Nanobody designs against a Rhizobium/Agrobacterium nodulation protein

The target is a nodulation protein from the Rhizobium/Agrobacterium group.

Target sequence: MASGESGSTYSSALEAAEAYFPDQARLVQRLFDANEAFHSMCEDLAAAAQALAHVEQLPDGVKELRRLEYAGLVDALLKEMREAMSQSKVVMLRQPPVAGPKSP

Starting nanobody, numbered sequentially along the chain: ELQLVESGGGLVQAGGSLTVSCAASGRISGSRYMGWSRQAPGKERELVAGIYSDGGTLYADTVKGRFTISRDNAKNTLYLQMNSLKPEDTAMYYCAALRPSDLFGILRYWGQGTQVTVSG

Folding the sequences together gives this model.
């Protein structure tokens, strides 16, 4: 069984996010570790991508409906994640790094 | 666990309007998608309308221009405003929420439905 390249879902939320943003993997990993909202988006993206990858296994009567729902969910999450990544660059420039022992 | 309860269904004349509501037991801001589907007797359940976390909406062609979906995160409630109702809109209307599972995929939550009957 090959390592998940042919229709498999991602093995972690971070892997899913990095696959969609390969040129920004370092920023993605930093936000994943430091920002609870972004971490949640990555988990949601992984779950949505998994649901979409398995939609063909559903009964014909709901397959297209579920495909539309899941594809839209992925698109909506990607838009939110791009916005968060863009805003984090602005916030990072305006605030000094680390004020305490751990992120709020 | 998120629980959804639909309300507001009833009998309405063709051409009339009705709002159905879906009250959630927890915060709906954590749901990345909420939507309405309906099932008429002898038919498969079909999409009516959906709203995504980015504010985007999806409507079935049969209801476009007549129905409006909205959500009120403060009241934890999803709404469907239905205008220009037709007898073919008669169905049980179901609210659903999609929340990603922490472990494996998407959890779908749904209510027991509210009946809308359009006479005329």
């Amino acid at each position: 069984m090959a390592s998940g390249e042919s229709g498999s879902t991602y093995s972690s939320a971070l892997e899913a996010a990095e696959a969609y943003f390969p040129d920004q993997a370092r920023l993605v990993q930093r936000l994943f570790d430091a920002n609870e909202a972004f971490h949640s988006m990555c988990e949601d993206l992984a779950a949505a991508a998994q649901a979409l990858a398995h939609v063909e296994q559903l009964p014909d009567g709901v397959k297209e409906l579920r495909r539309l729902e899941y594809a839209g969910l992925v698109d909506a999450l990607l838009k939110e994640m791009r916005e968060a990544m863009s805003q984090s660059k602005v916030v990072m420039l305006r605030q000094p790094p680390v004020a305490g022992p751990k992120s709020p | 666990e998120l629980q959804l309860v639909e309300s507001g269904g009833g009998l309405v004349q063709a051409g009339g309007s009705l709002t159905v509501s879906c009250a959630a037991s927890g915060r709906i801001s954590g749901s990345r998608y909420m939507g309405w589907s309906r099932q008429a007797p002898g038919k498969e359940r079909e999409l009516v309308a959906g709203i995504y976390s980015d504010g985007g909406t999806l409507y079935a062609d049969t209801v476009k221009g007549r129905f409006t979906i909205s959500r009120d995160n403060a009241k934890n409630t999803l709404y469907l405003q239905m205008n220009s109702l037709k007898p073919e809109d008669t169905a049980m209307y179901y609210c659903a929420a999609l929340r990603p599972s922490d472990l494996f995929g998407i959890l779908r939550y749904w209510g027991q439905g509210t009946q809308v009957t359009v006479s005329g």

All structures and effects on binding are computed rather than measured, so they may be mistaken.

The first design makes the edit P100I in CDR3 and is predicted to bind much more strongly than the starting nanobody. Isoleucine rests against target D44, as proline does. Binder L47 gains contact with target L68, while binder I106 leaves target A47 and A48. These small changes do not explain so large a gain, though removing proline may let the loop settle better. P100I is carried forward.

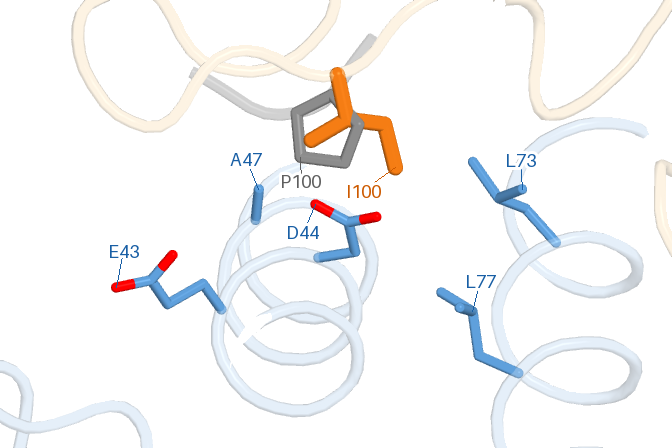
P100I beside target D44, A47 and L73, with the old side chain gray, the new one orange and target residues blue. In every panel, a dashed line is a polar contact in that particular model; a bond that most other predictions lack is treated as absent in the text.

D54N, in CDR2, leaves predicted affinity about level with the best design so far. Aspartate lies against target A76 and the similarly charged E80. Asparagine removes that repulsion and hydrogen-bonds to the A76 backbone, but binder S53 loses its hydrogen bond to E80, so the effects may cancel. The edit is not kept.

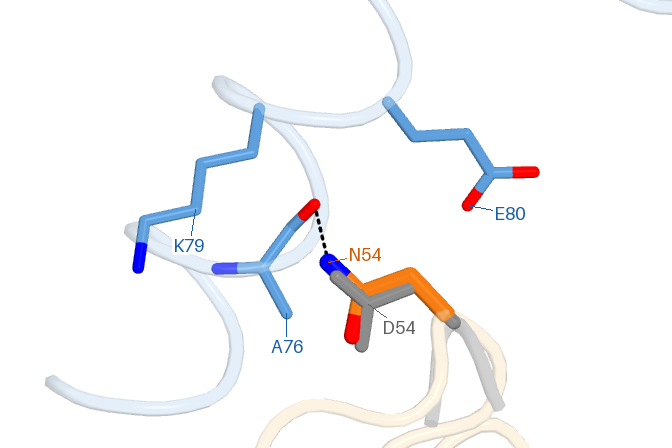
D54N with target A76, K79 and E80.

Combining Y52L and D54A in CDR2 with D102Y and I106F in CDR3 is predicted to weaken binding. Binder Y52 covers target G72, L73 and A76 and hydrogen-bonds to the E69 backbone. In the new design the nanobody shifts, and leucine meets target A76, L77 and E80 instead. Alanine at 54 touches only target E80, and neither new aromatic residue finds a steady partner, so position 106 gives up target A51 and Y70. No single edit can be blamed.

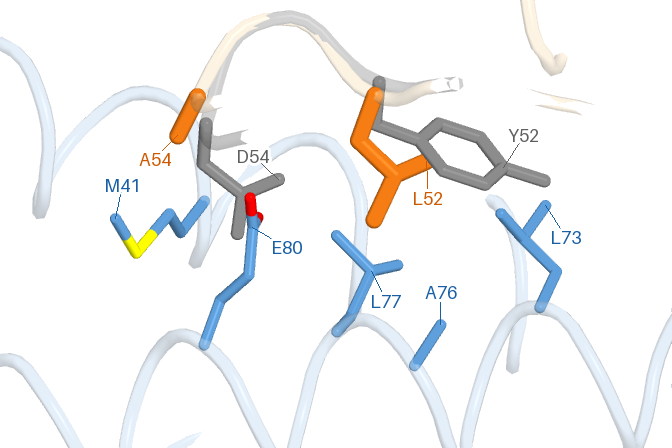
Y52L and D54A near target A76, L77 and E80, with the old binder laid onto the new pose.

With R32G in CDR1, predicted affinity is far lower. Arginine forms salt bridges with target D44 and E80 and leans on L77, whereas glycine makes no lasting contact. A long, positive side chain appears to suit the space between these two acids, and a new hydrogen bond from binder Y33 to target E69 does not compensate.

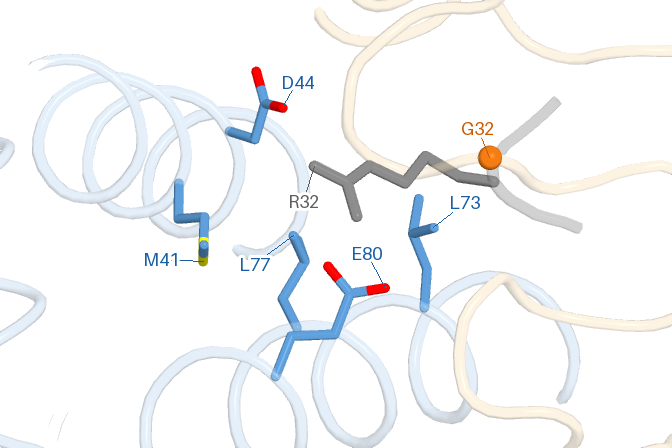
R32G among target D44, L77 and E80.

The I100D design is expected to be a much weaker binder. It has no reliably modelled position on the target, so its contacts are unknown. Since isoleucine sits against target D44, repulsion between two carboxylates is a plausible cause.

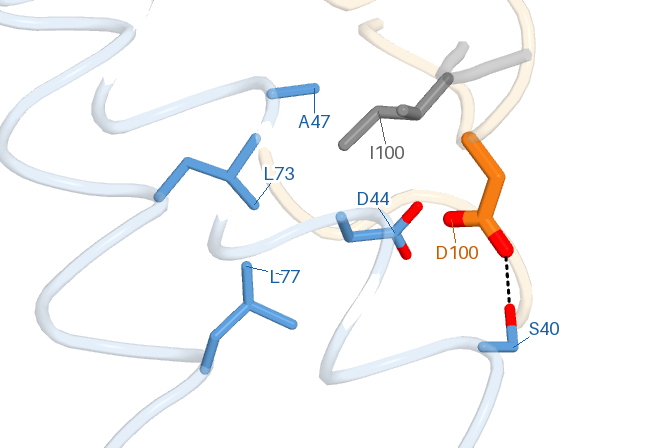
I100D near target D44, A47 and L73.

Together, D54N and L58I in CDR2 and L98Q and R108S in CDR3 lower predicted affinity sharply, and the complex cannot be modelled with confidence. Before the edits, binder L58 only grazes target L68, binder L98 rests on target Y70, and binder R108 pairs with target E69. D54N alone changes little, so the CDR3 edits are reasonable suspects, but neither is isolated.

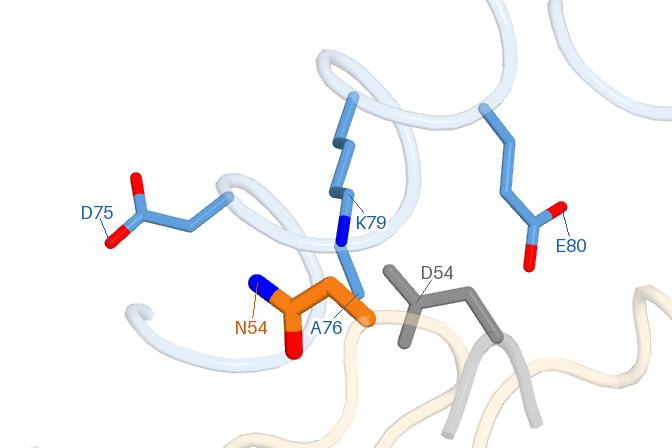
D54N with target D75, A76, K79 and E80.

S53N in CDR2 is predicted to leave binding essentially unchanged. Serine hydrogen-bonds to target E80, while asparagine only brushes it. Binder D54 also leaves E80, and binder R32 gains packing against target D44. The serine's hydrogen bond seems dispensable, though the edit is not adopted.

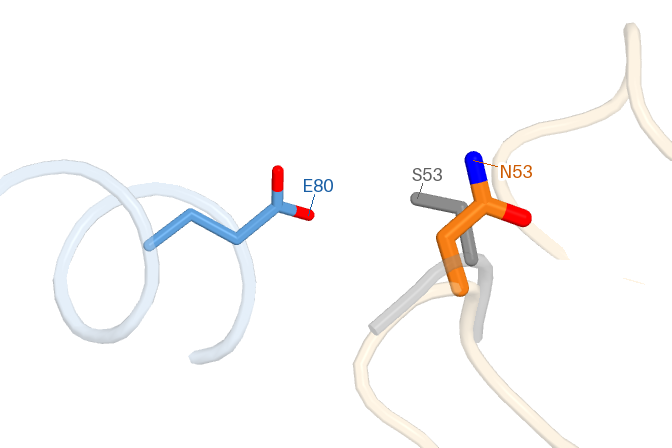
S53N next to target E80.

Y52F gives about the same predicted affinity as the best design so far. Removing the hydroxyl costs the hydrogen bond to the target E69 backbone, and binder L98 loses target Y70, but the ring still covers target G72, L73 and A76. This suggests that the ring matters more than the hydroxyl. Tyrosine stays.

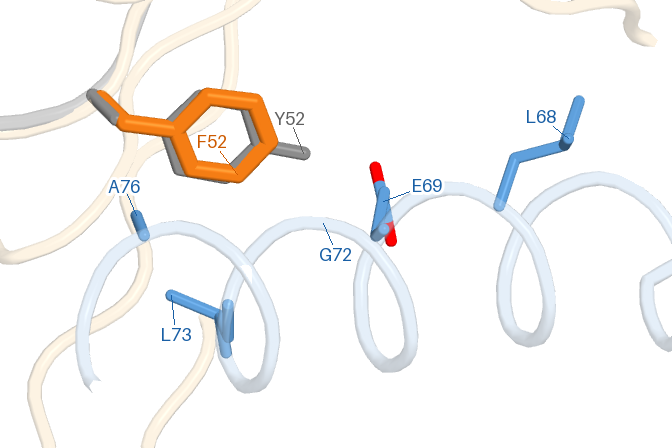
Y52F against target E69, G72, L73 and A76.

A design with R32N and Y33D in CDR1 and I106Y and R108E in CDR3 is expected to bind far more weakly. No dependable complex emerges. The edits remove both arginines that pair with target D44, E80 and E69, and place acids at two positions that touch E69. Charge mismatch is a likely cause, although the added bulk at 106 may contribute.

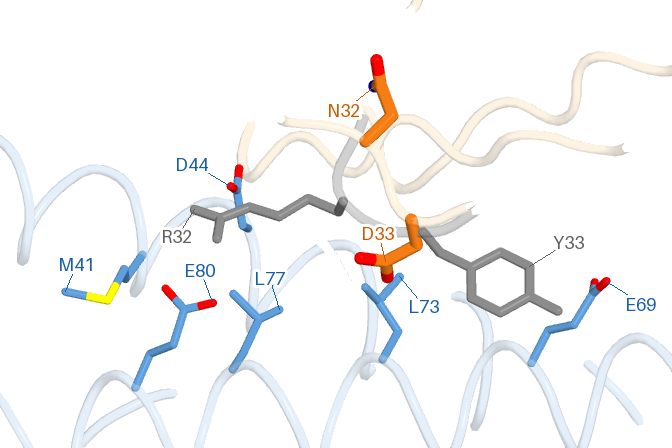
R32N and Y33D near target D44, E69 and E80, with the variant laid onto the earlier design's pose.

Y33K, Y52H, D54E and I100R, spread over all three CDRs, are predicted to weaken binding greatly. The nanobody's placement becomes uncertain, leaving no new contacts to interpret. Positions 33 and 100 face target E69 and D44, so positive charges there look attractive, but any benefit may be outweighed by replacing the side chains that pack at 33, 52 and 100.

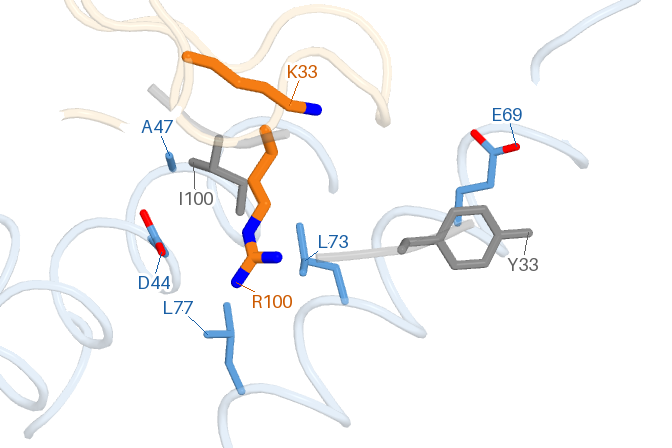
I100R and Y33K with target D44, A47 and E69.

Predicted affinity drops steeply with I100Y. Tyrosine keeps the contact with target D44 and adds A47 and L73, while binder I106 trades target A51 for A48. The contacts do not clearly account for the loss. The ring may crowd this spot, and touching more of the target need not mean fitting it better.

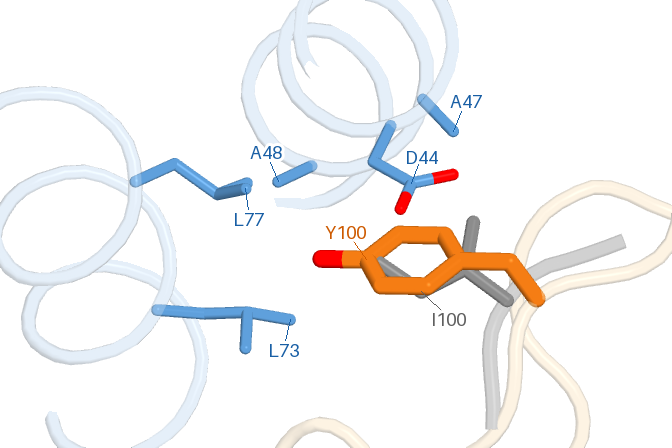
I100Y among target D44, A47, A48 and L73.

D54K is expected to give a much weaker binder. Lysine lies against target E80 without forming a salt bridge and lacks aspartate's contact with A76. Binder S53 loses its hydrogen bond to E80, and binder L98 leaves target Y70. Nearby target K79 may repel the lysine, which would fit the tolerance of both aspartate and asparagine here.

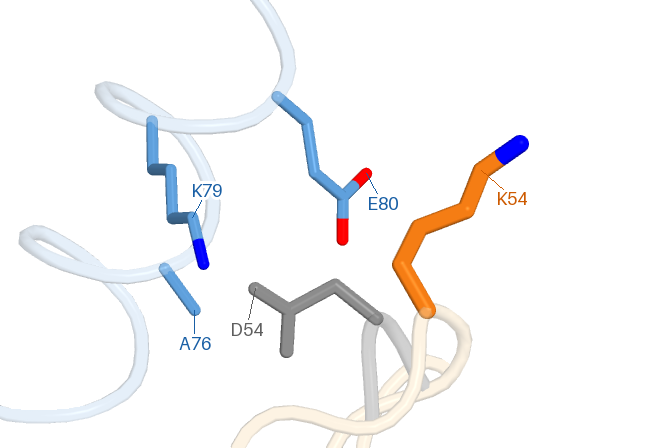
D54K beside target A76, K79 and E80.

On its own, Y52H makes predicted affinity far lower, and no trustworthy binding arrangement is found. Histidine is smaller and more polar than tyrosine or phenylalanine, so it probably covers the nonpolar patch of target G72, L73 and A76 poorly. The best design so far still carries only P100I.

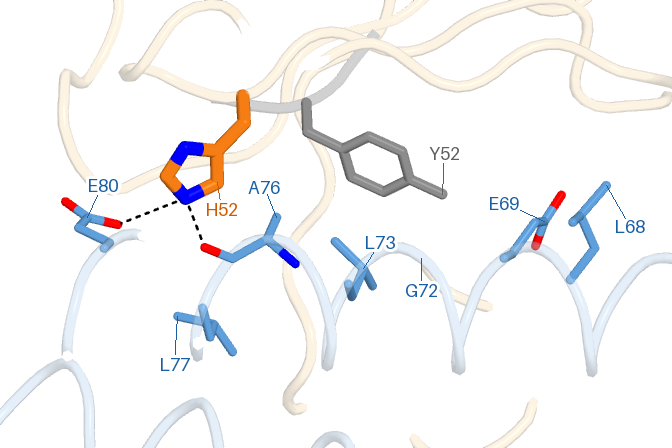
Y52H near target E69, G72, L73 and A76.

D54N and G56D in CDR2, with F104G and I106V in CDR3, are predicted to strengthen binding. Aspartate at 56 forms a salt bridge with target K79, where glycine has no steady contact. Asparagine at 54 meets target E80 without charge repulsion, though binder S53 loses its bond to E80. Glycine at 104 replaces a phenylalanine with no stable target partner and just skims target A47. Valine at 106 keeps target A51 and exchanges Y70 for A47, which binder I100 now also reaches. The salt bridge and the fit over the alanines may both help, but their shares cannot be separated. All four edits are carried forward.

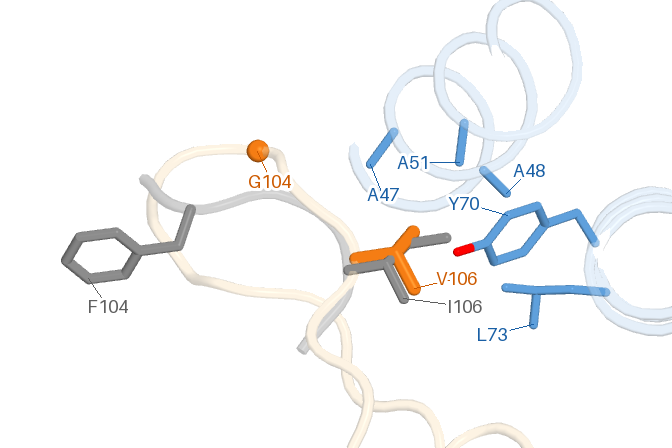
I106V and F104G with target A47, A51 and Y70.

Against this new best design so far, V106Y is predicted to weaken binding severely. Valine sits on target A47 and A51, whereas tyrosine leaves A51 and spreads over A47, A48 and L73. Binder R32 gains a hydrogen bond to target S40 but loses its salt bridge with E80. The large ring probably disturbs a site better suited to valine or isoleucine.

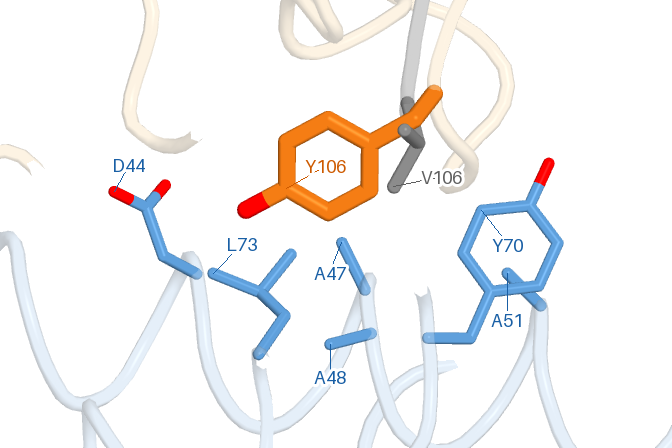
V106Y among target A47, A48, A51 and L73.

The R108K design has lower predicted affinity. Like arginine, lysine lies against the positively charged target R66, but it makes no salt bridge with target E69. It seems to keep the repulsion while losing the attraction, perhaps because it lacks arginine's reach and broad guanidinium group. A new contact between binder V106 and target Y70 does not offset this.

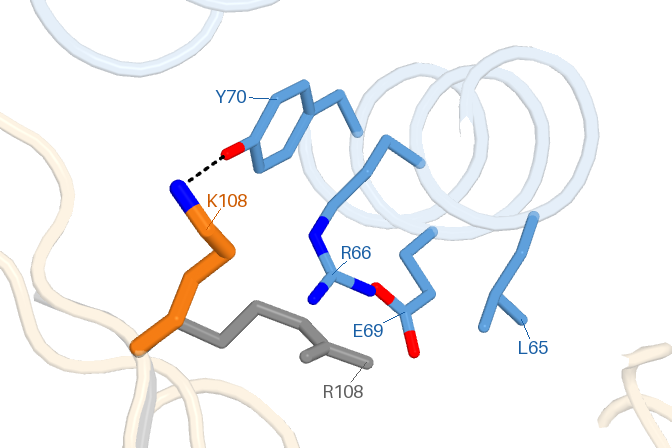
R108K beside target R66, E69 and Y70.

With Y52S, the nanobody is expected to be a far weaker binder. Serine hydrogen-bonds to target E80 but gives up tyrosine's contacts with target E69, G72, L73 and A76. Binder Y33 moves from E69 onto G72 and L73, apparently without making up for the missing ring.

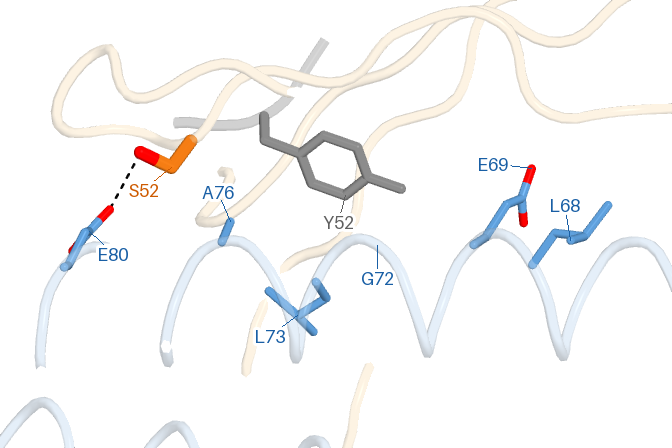
Y52S with target G72, L73, A76 and E80.

The best design overall carries P100I, D54N, G56D, F104G and I106V. It is predicted to bind much more strongly than the starting nanobody, and its interface is modelled with moderate confidence.

Final sequence: ELQLVESGGGLVQAGGSLTVSCAASGRISGSRYMGWSRQAPGKERELVAGIYSNGDTLYADTVKGRFTISRDNAKNTLYLQMNSLKPEDTAMYYCAALRISDLGGVLRYWGQGTQVTVSG

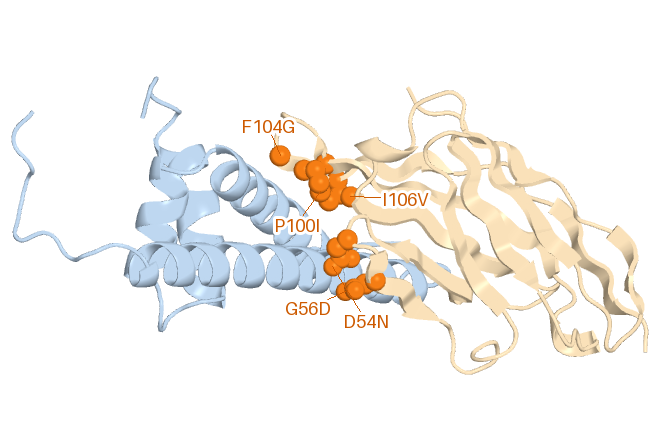
The final complex, with the target pale blue, the binder pale orange and side chains that differ from the start as orange spheres.

On this largely helical surface, the predictions favor well-placed charges around closely fitting nonpolar side chains. The binder does best with arginine at 32 to bridge target D44 and E80, arginine at 108 to reach target E69, and tyrosine or phenylalanine at 52 to cover target G72, L73 and A76. Branched aliphatic residues suit CDR3, with isoleucine at 100 and valine or isoleucine at 106. Aspartate at 56, opposite target K79, is favored as part of a combination, and positions 53 and 54 tolerate asparagine. The predictions disfavor glycine at 32, small or polar replacements for the ring at 52, an acid at 100, tyrosine at 100 or 106, and lysine at 54 or 108.